Side-chain replacements in a minibinder against a putative DNA-binding protein from Bacteroidales

The starting design is an 87-residue, mostly helical minibinder set against a putative DNA-binding protein from Bacteroidales, possibly a single domain of it. All structures and binding effects described here are computed, not measured.

Target sequence: MAKLKYKLVKRKLNIGAQKGKEVYIAQPVNLGKIGFEDFVKEMSDGSTVDAADVKAVLSRLHTVISRLTERGFSVECGELGTFRASFGSKSVENVKSFNVTDIRPAKIIFTPKPAFKNSLRSTGFEEFTPIA

Starting design: MKEENRQAARAFARGLKAALEAKGGKASLEEQWEELLLQIAKAIAIMSENNAPEIPEEDLQRFPDAYIISVDELDEMFQIFSDVLSQ

Binder helices 2 and 4 cover a largely hydrophobic target surface that includes Met43, Leu58, Leu61 and Phe83. A short binder strand pairs with the backbone of target Ile108 and Phe110, while helix 3 and its flanking loops lie near target Arg84, Ser86 and Ile109. Each mutant is made from, and compared with, the best design so far, called the template.

1. With E58D, the predicted interaction with the target suffers. Glu58, in binder helix 3, hydrogen-bonds to target Gln27. Aspartate keeps the charge but may lack the reach, although the mutant cannot be placed reliably enough to tell.

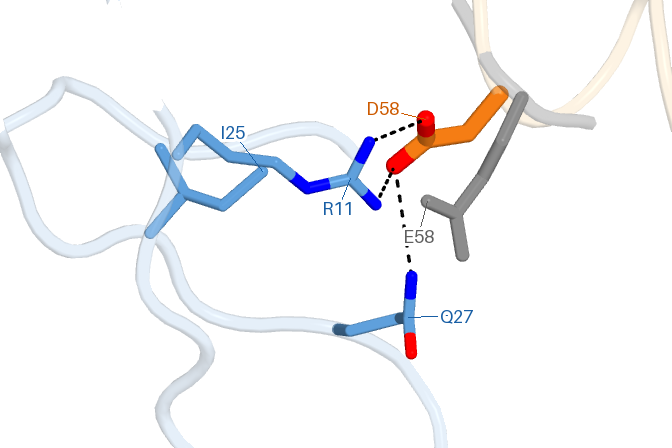
E58D near target Arg11, Ile25 and Gln27, with the old side chain in gray, the new one in orange and target residues in blue. Only one of the repeated predictions is pictured each time, with dashes for its possible hydrogen bonds; a bond that most other predictions lack is treated as absent in the text.

2. Swapping in F78Y is expected to give a weaker binder. Phe78, in binder helix 4, rests against target Leu58, Leu61 and His62. The mutant has no dependable binding geometry, but burying a hydroxyl among leucines is plausibly costly.

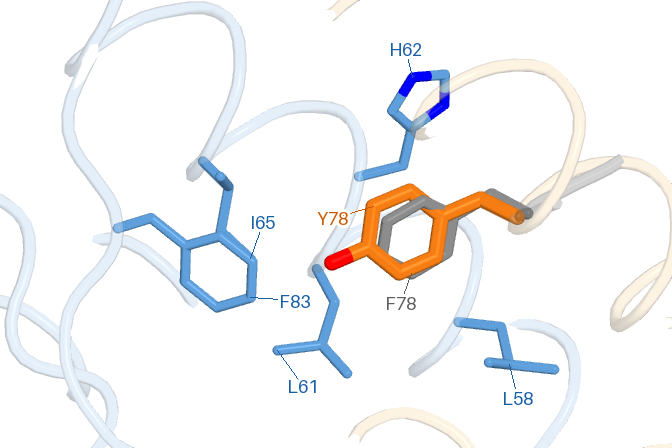
F78Y laid onto the template's pose, with target Leu58, Leu61 and His62.

3. Relative to the template, I68L weakens the modelled association. Ile68, on the binder strand, contacts target Lys107 and Ile109. The mutant's placement is uncertain, so contacts do not explain the cost of this conservative replacement.

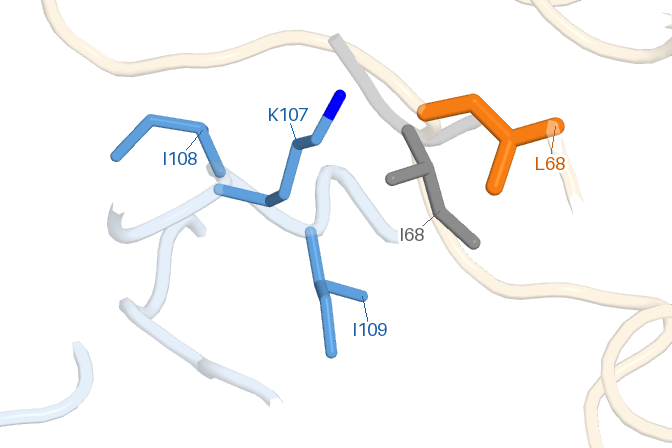
I68L superimposed on the template's pose, beside target Lys107, Ile108 and Ile109.

4. After F78W, the binder is predicted to hold the target more loosely. No trustworthy arrangement replaces the contacts of binder Phe78 with target Leu58, Leu61 and His62. As tyrosine also fares worse, this site seems to disfavor larger, more polar rings.

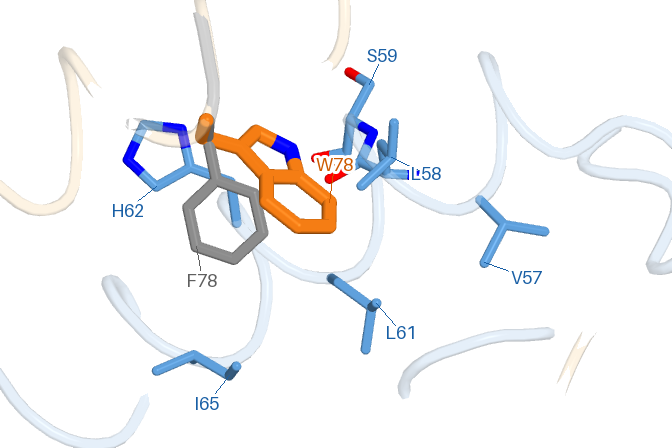
F78W laid onto the template's pose, among target Leu58, Leu61, His62 and Ile65.

5. The computed interaction between the target and the A66H mutant suffers. Ala66, in the loop before the binder strand, touches target Thr111. An imidazole may be too bulky here, though the mutant's position is too uncertain to confirm this.

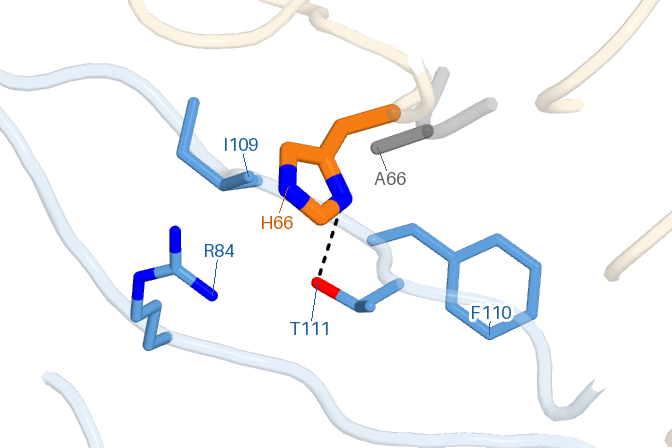
A66H with target Arg84, Ile109 and Thr111.

6. Introducing D59H is expected to leave an about equally good binder. Asp59, in binder helix 3, hydrogen-bonds to target Ser86 and touches Ile109, whereas histidine leans on target Phe87 and Lys107. The new contacts may simply offset the old, and the template stays.

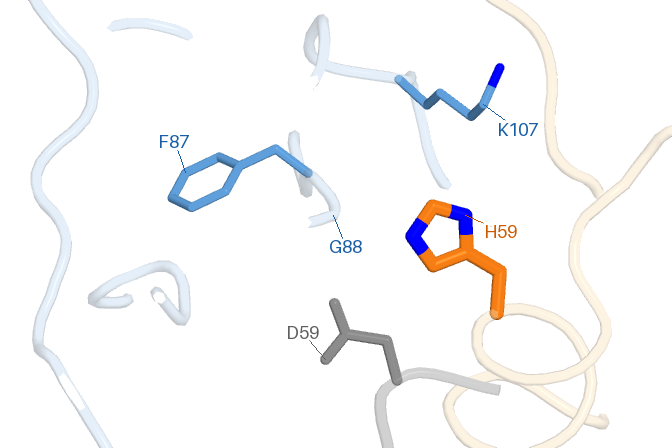
D59H near target Phe87, Gly88 and Lys107, with the old binder laid onto the new pose.

7. Compared with the template, F63I weakens the predicted association. The binder's loop residue Phe63 lies against target Arg84 and Ile109. The mutant cannot be positioned with confidence, leaving the cause open, but hydrophobicity alone appears insufficient here.

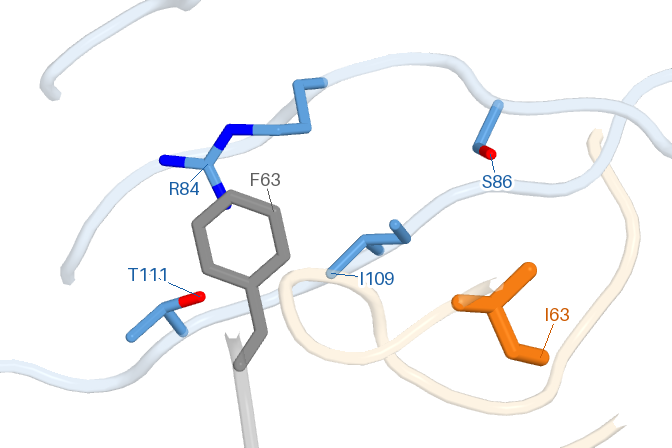
F63I superimposed on the template's pose, near target Arg84, Ser86 and Ile109.

8. After F63T, the modelled binder holds on about as tightly as the template, which is retained. Threonine only grazes the ring's former partners, target Arg84 and Ile109, and binder Asp59 loses its contacts. A new salt bridge from binder Glu58 to target Arg104 may compensate.

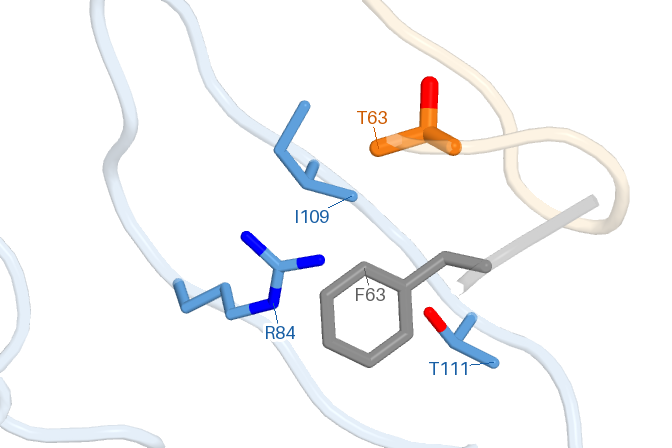
F63T with target Arg84, Ile109 and Thr111.

9. With L74F, the predicted interaction benefits greatly. Leu74, in binder helix 4, reaches only target Ile108, whereas phenylalanine also meets target His62, Ile65 and Phe83. The larger ring probably fills a hydrophobic space between the target's helix and strands. Binder Leu37 also gains target Leu61 and Cys77, although binder Ile44 and Asp59 lose contacts. This mutant becomes the template.

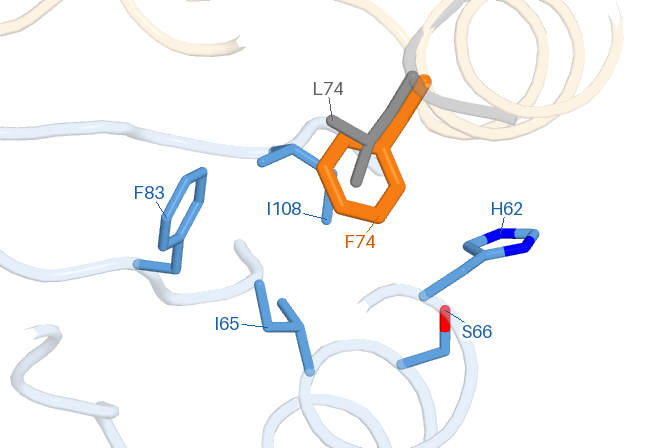
L74F among target His62, Ile65, Phe83 and Ile108.

10. Swapping in S86Q leaves computed binding about the same. Ser86, at the end of binder helix 4, hydrogen-bonds to target Lys55, while glutamine rests against that lysine instead. The bond appears dispensable, and the replacement is not kept.

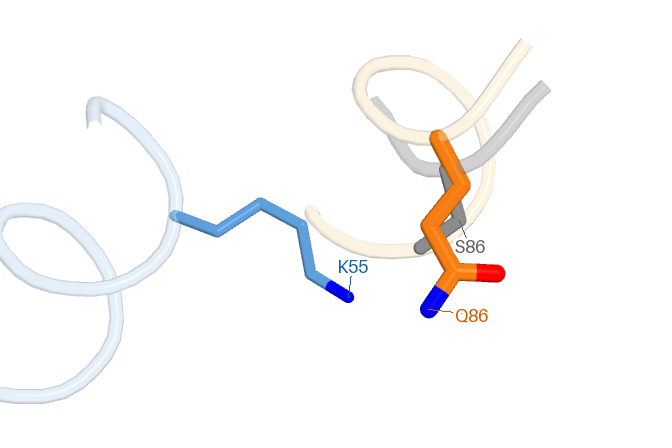
S86Q beside target Lys55.

11. Relative to the template, W33M strengthens the predicted association. Trp33, in binder helix 2, contacts target Val40 and Met43; methionine keeps both and adds target Phe36 and Phe39. A flexible thioether chain may fit this nonpolar patch better than a rigid indole. Binder Glu30 and Glu34 also settle against target Phe36, though binder Asp65 loses its salt bridge to target Lys117. The template now carries L74F+W33M.

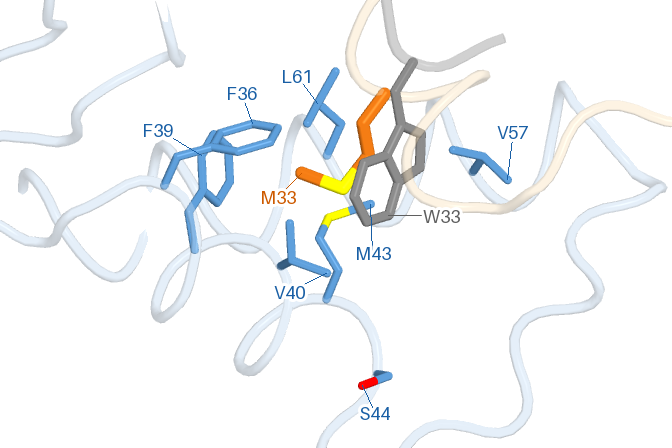
W33M among target Phe36, Phe39, Val40 and Met43.

12. After I69W, the binder is expected to hold on more loosely. This binder strand position keeps its backbone hydrogen bond to target Ile108, but tryptophan adds no packing. Binder Val71 loses its backbone bond to target Ala106 and its contact with target Lys107, suggesting that the bulk disturbs the adjoining pairing.

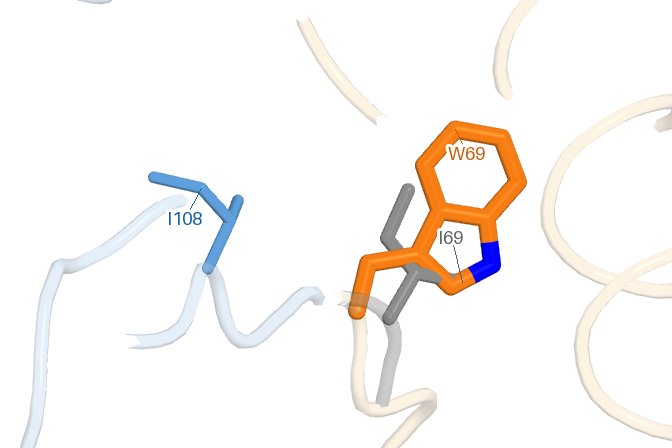
I69W beside target Ile108.

13. The modelled interaction is essentially unaffected by Q7Y, and the template stands. Neither glutamine nor tyrosine at this site in binder helix 1 makes lasting contact with the target, which probably explains the indifference.

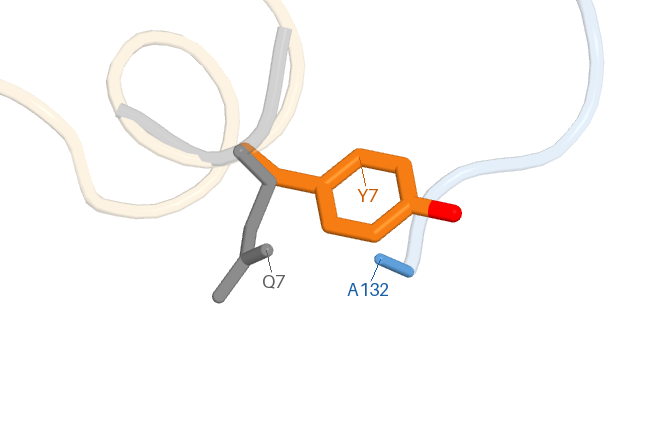
Q7Y with target Ala132.

14. Introducing P64E is predicted to give a far weaker binder. Pro64, in the loop before the binder strand, only brushes target Lys117, and the mutant has no reliable placement. Direct contacts do not explain so large a loss; proline's rigidity may hold the loop in shape.

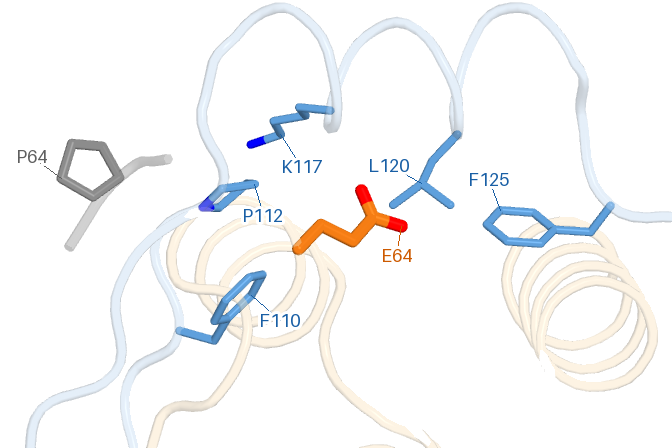
P64E laid onto the template's pose, near target Pro112, Lys117 and Leu120.

15. Against the template, F63D does not appreciably alter the computed association and is not adopted. Binder Phe63 contacts target Arg84, Ser86 and Ile109; aspartate instead forms a salt bridge with that arginine and touches target Thr111. Binder Asp59 also pairs with the arginine, but binder Arg62 brings a like charge close and loses its hydrogen bonds, perhaps cancelling the gains.

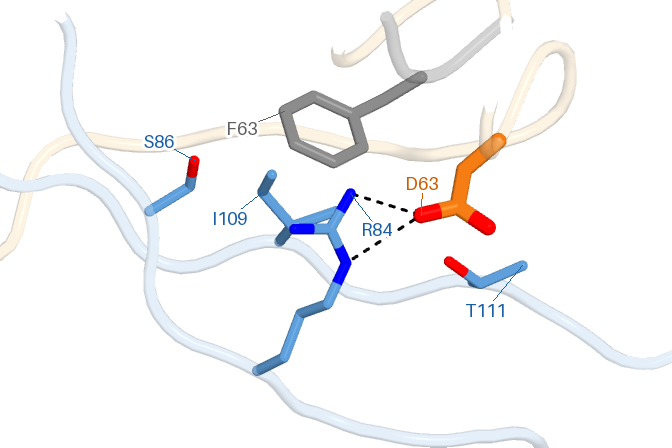
F63D with target Arg84, Ser86, Ile109 and Thr111.

16. After Q32I, the predicted hold is about as tight as before, so the template stays. Gln32, in binder helix 2, hydrogen-bonds to the backbone of target Ala51 and touches target Val57. Isoleucine trades the bond for nonpolar contact with target Val54, apparently an even exchange.

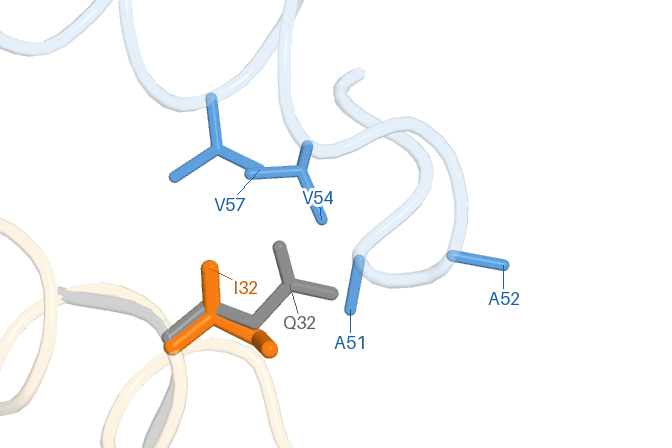
Q32I near target Ala51, Val54 and Val57.

17. With F81I, the computed interaction is largely unaffected, and the template is kept. Both side chains reach from binder helix 4 to target Leu58, suggesting that this contact needs no aromatic ring.

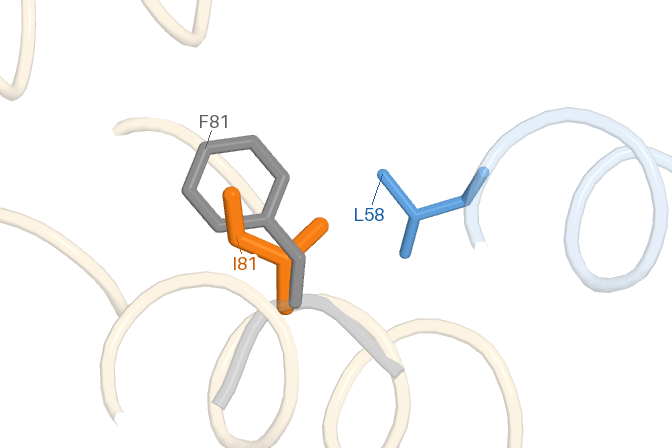
F81I beside target Leu58.

18. Swapping I68L into the current template is expected to leave an equally good binder. Like isoleucine, leucine on the binder strand contacts target Lys107 and Ile109. The same replacement harms the starting design, so better packing elsewhere may now buffer it. It is not carried forward.

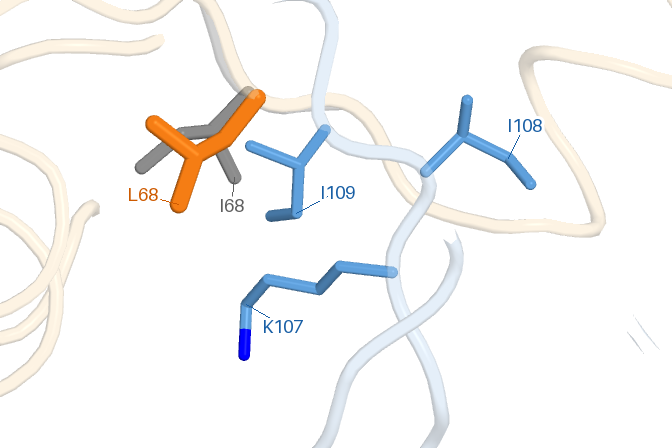
I68L with target Lys107, Ile108 and Ile109.

The best design overall is L74F+W33M, predicted to bind far better than the starting design, with a confidently modelled interface.

Final design: MKEENRQAARAFARGLKAALEAKGGKASLEEQMEELLLQIAKAIAIMSENNAPEIPEEDLQRFPDAYIISVDEFDEMFQIFSDVLSQ

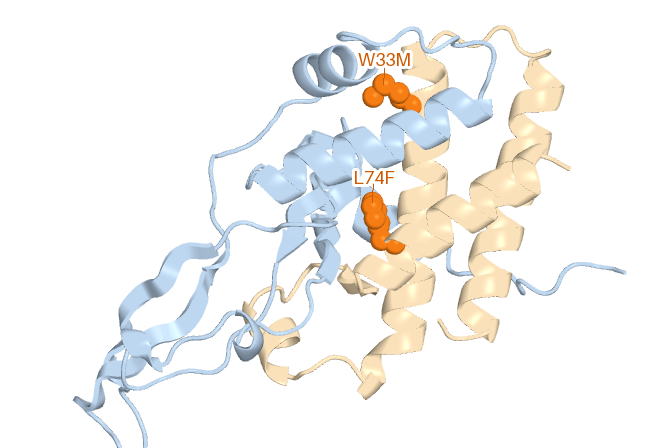
The final complex, with the target in pale blue, the binder in pale orange and the L74F+W33M side chains as orange spheres.

For this target, the predictions favor well-fitted hydrophobic side chains on binder helices 2 and 4: phenylalanine at 74, spanning target His62, Ile65, Phe83 and Ile108; methionine at 33, against target Phe36, Phe39, Val40 and Met43; and phenylalanine at 78, beside target Leu58 and Leu61. They also favor intact backbone pairing from binder Tyr67, Ile69 and Val71 to target Phe110, Ile108 and Ala106, preceded by a binder loop that keeps Pro64 and the small Ala66.

Binder positions 7, 32, 59, 81 and 86 tolerate the replacements tried without gain. Position 63 accepts threonine or aspartate in the templates tested, and tolerance of leucine at 68 depends on the template. The binder replacements that the predictions argue against are tyrosine or tryptophan at 78, tryptophan at 69, histidine at 66, isoleucine at 63, aspartate at 58 and, above all, glutamate at 64.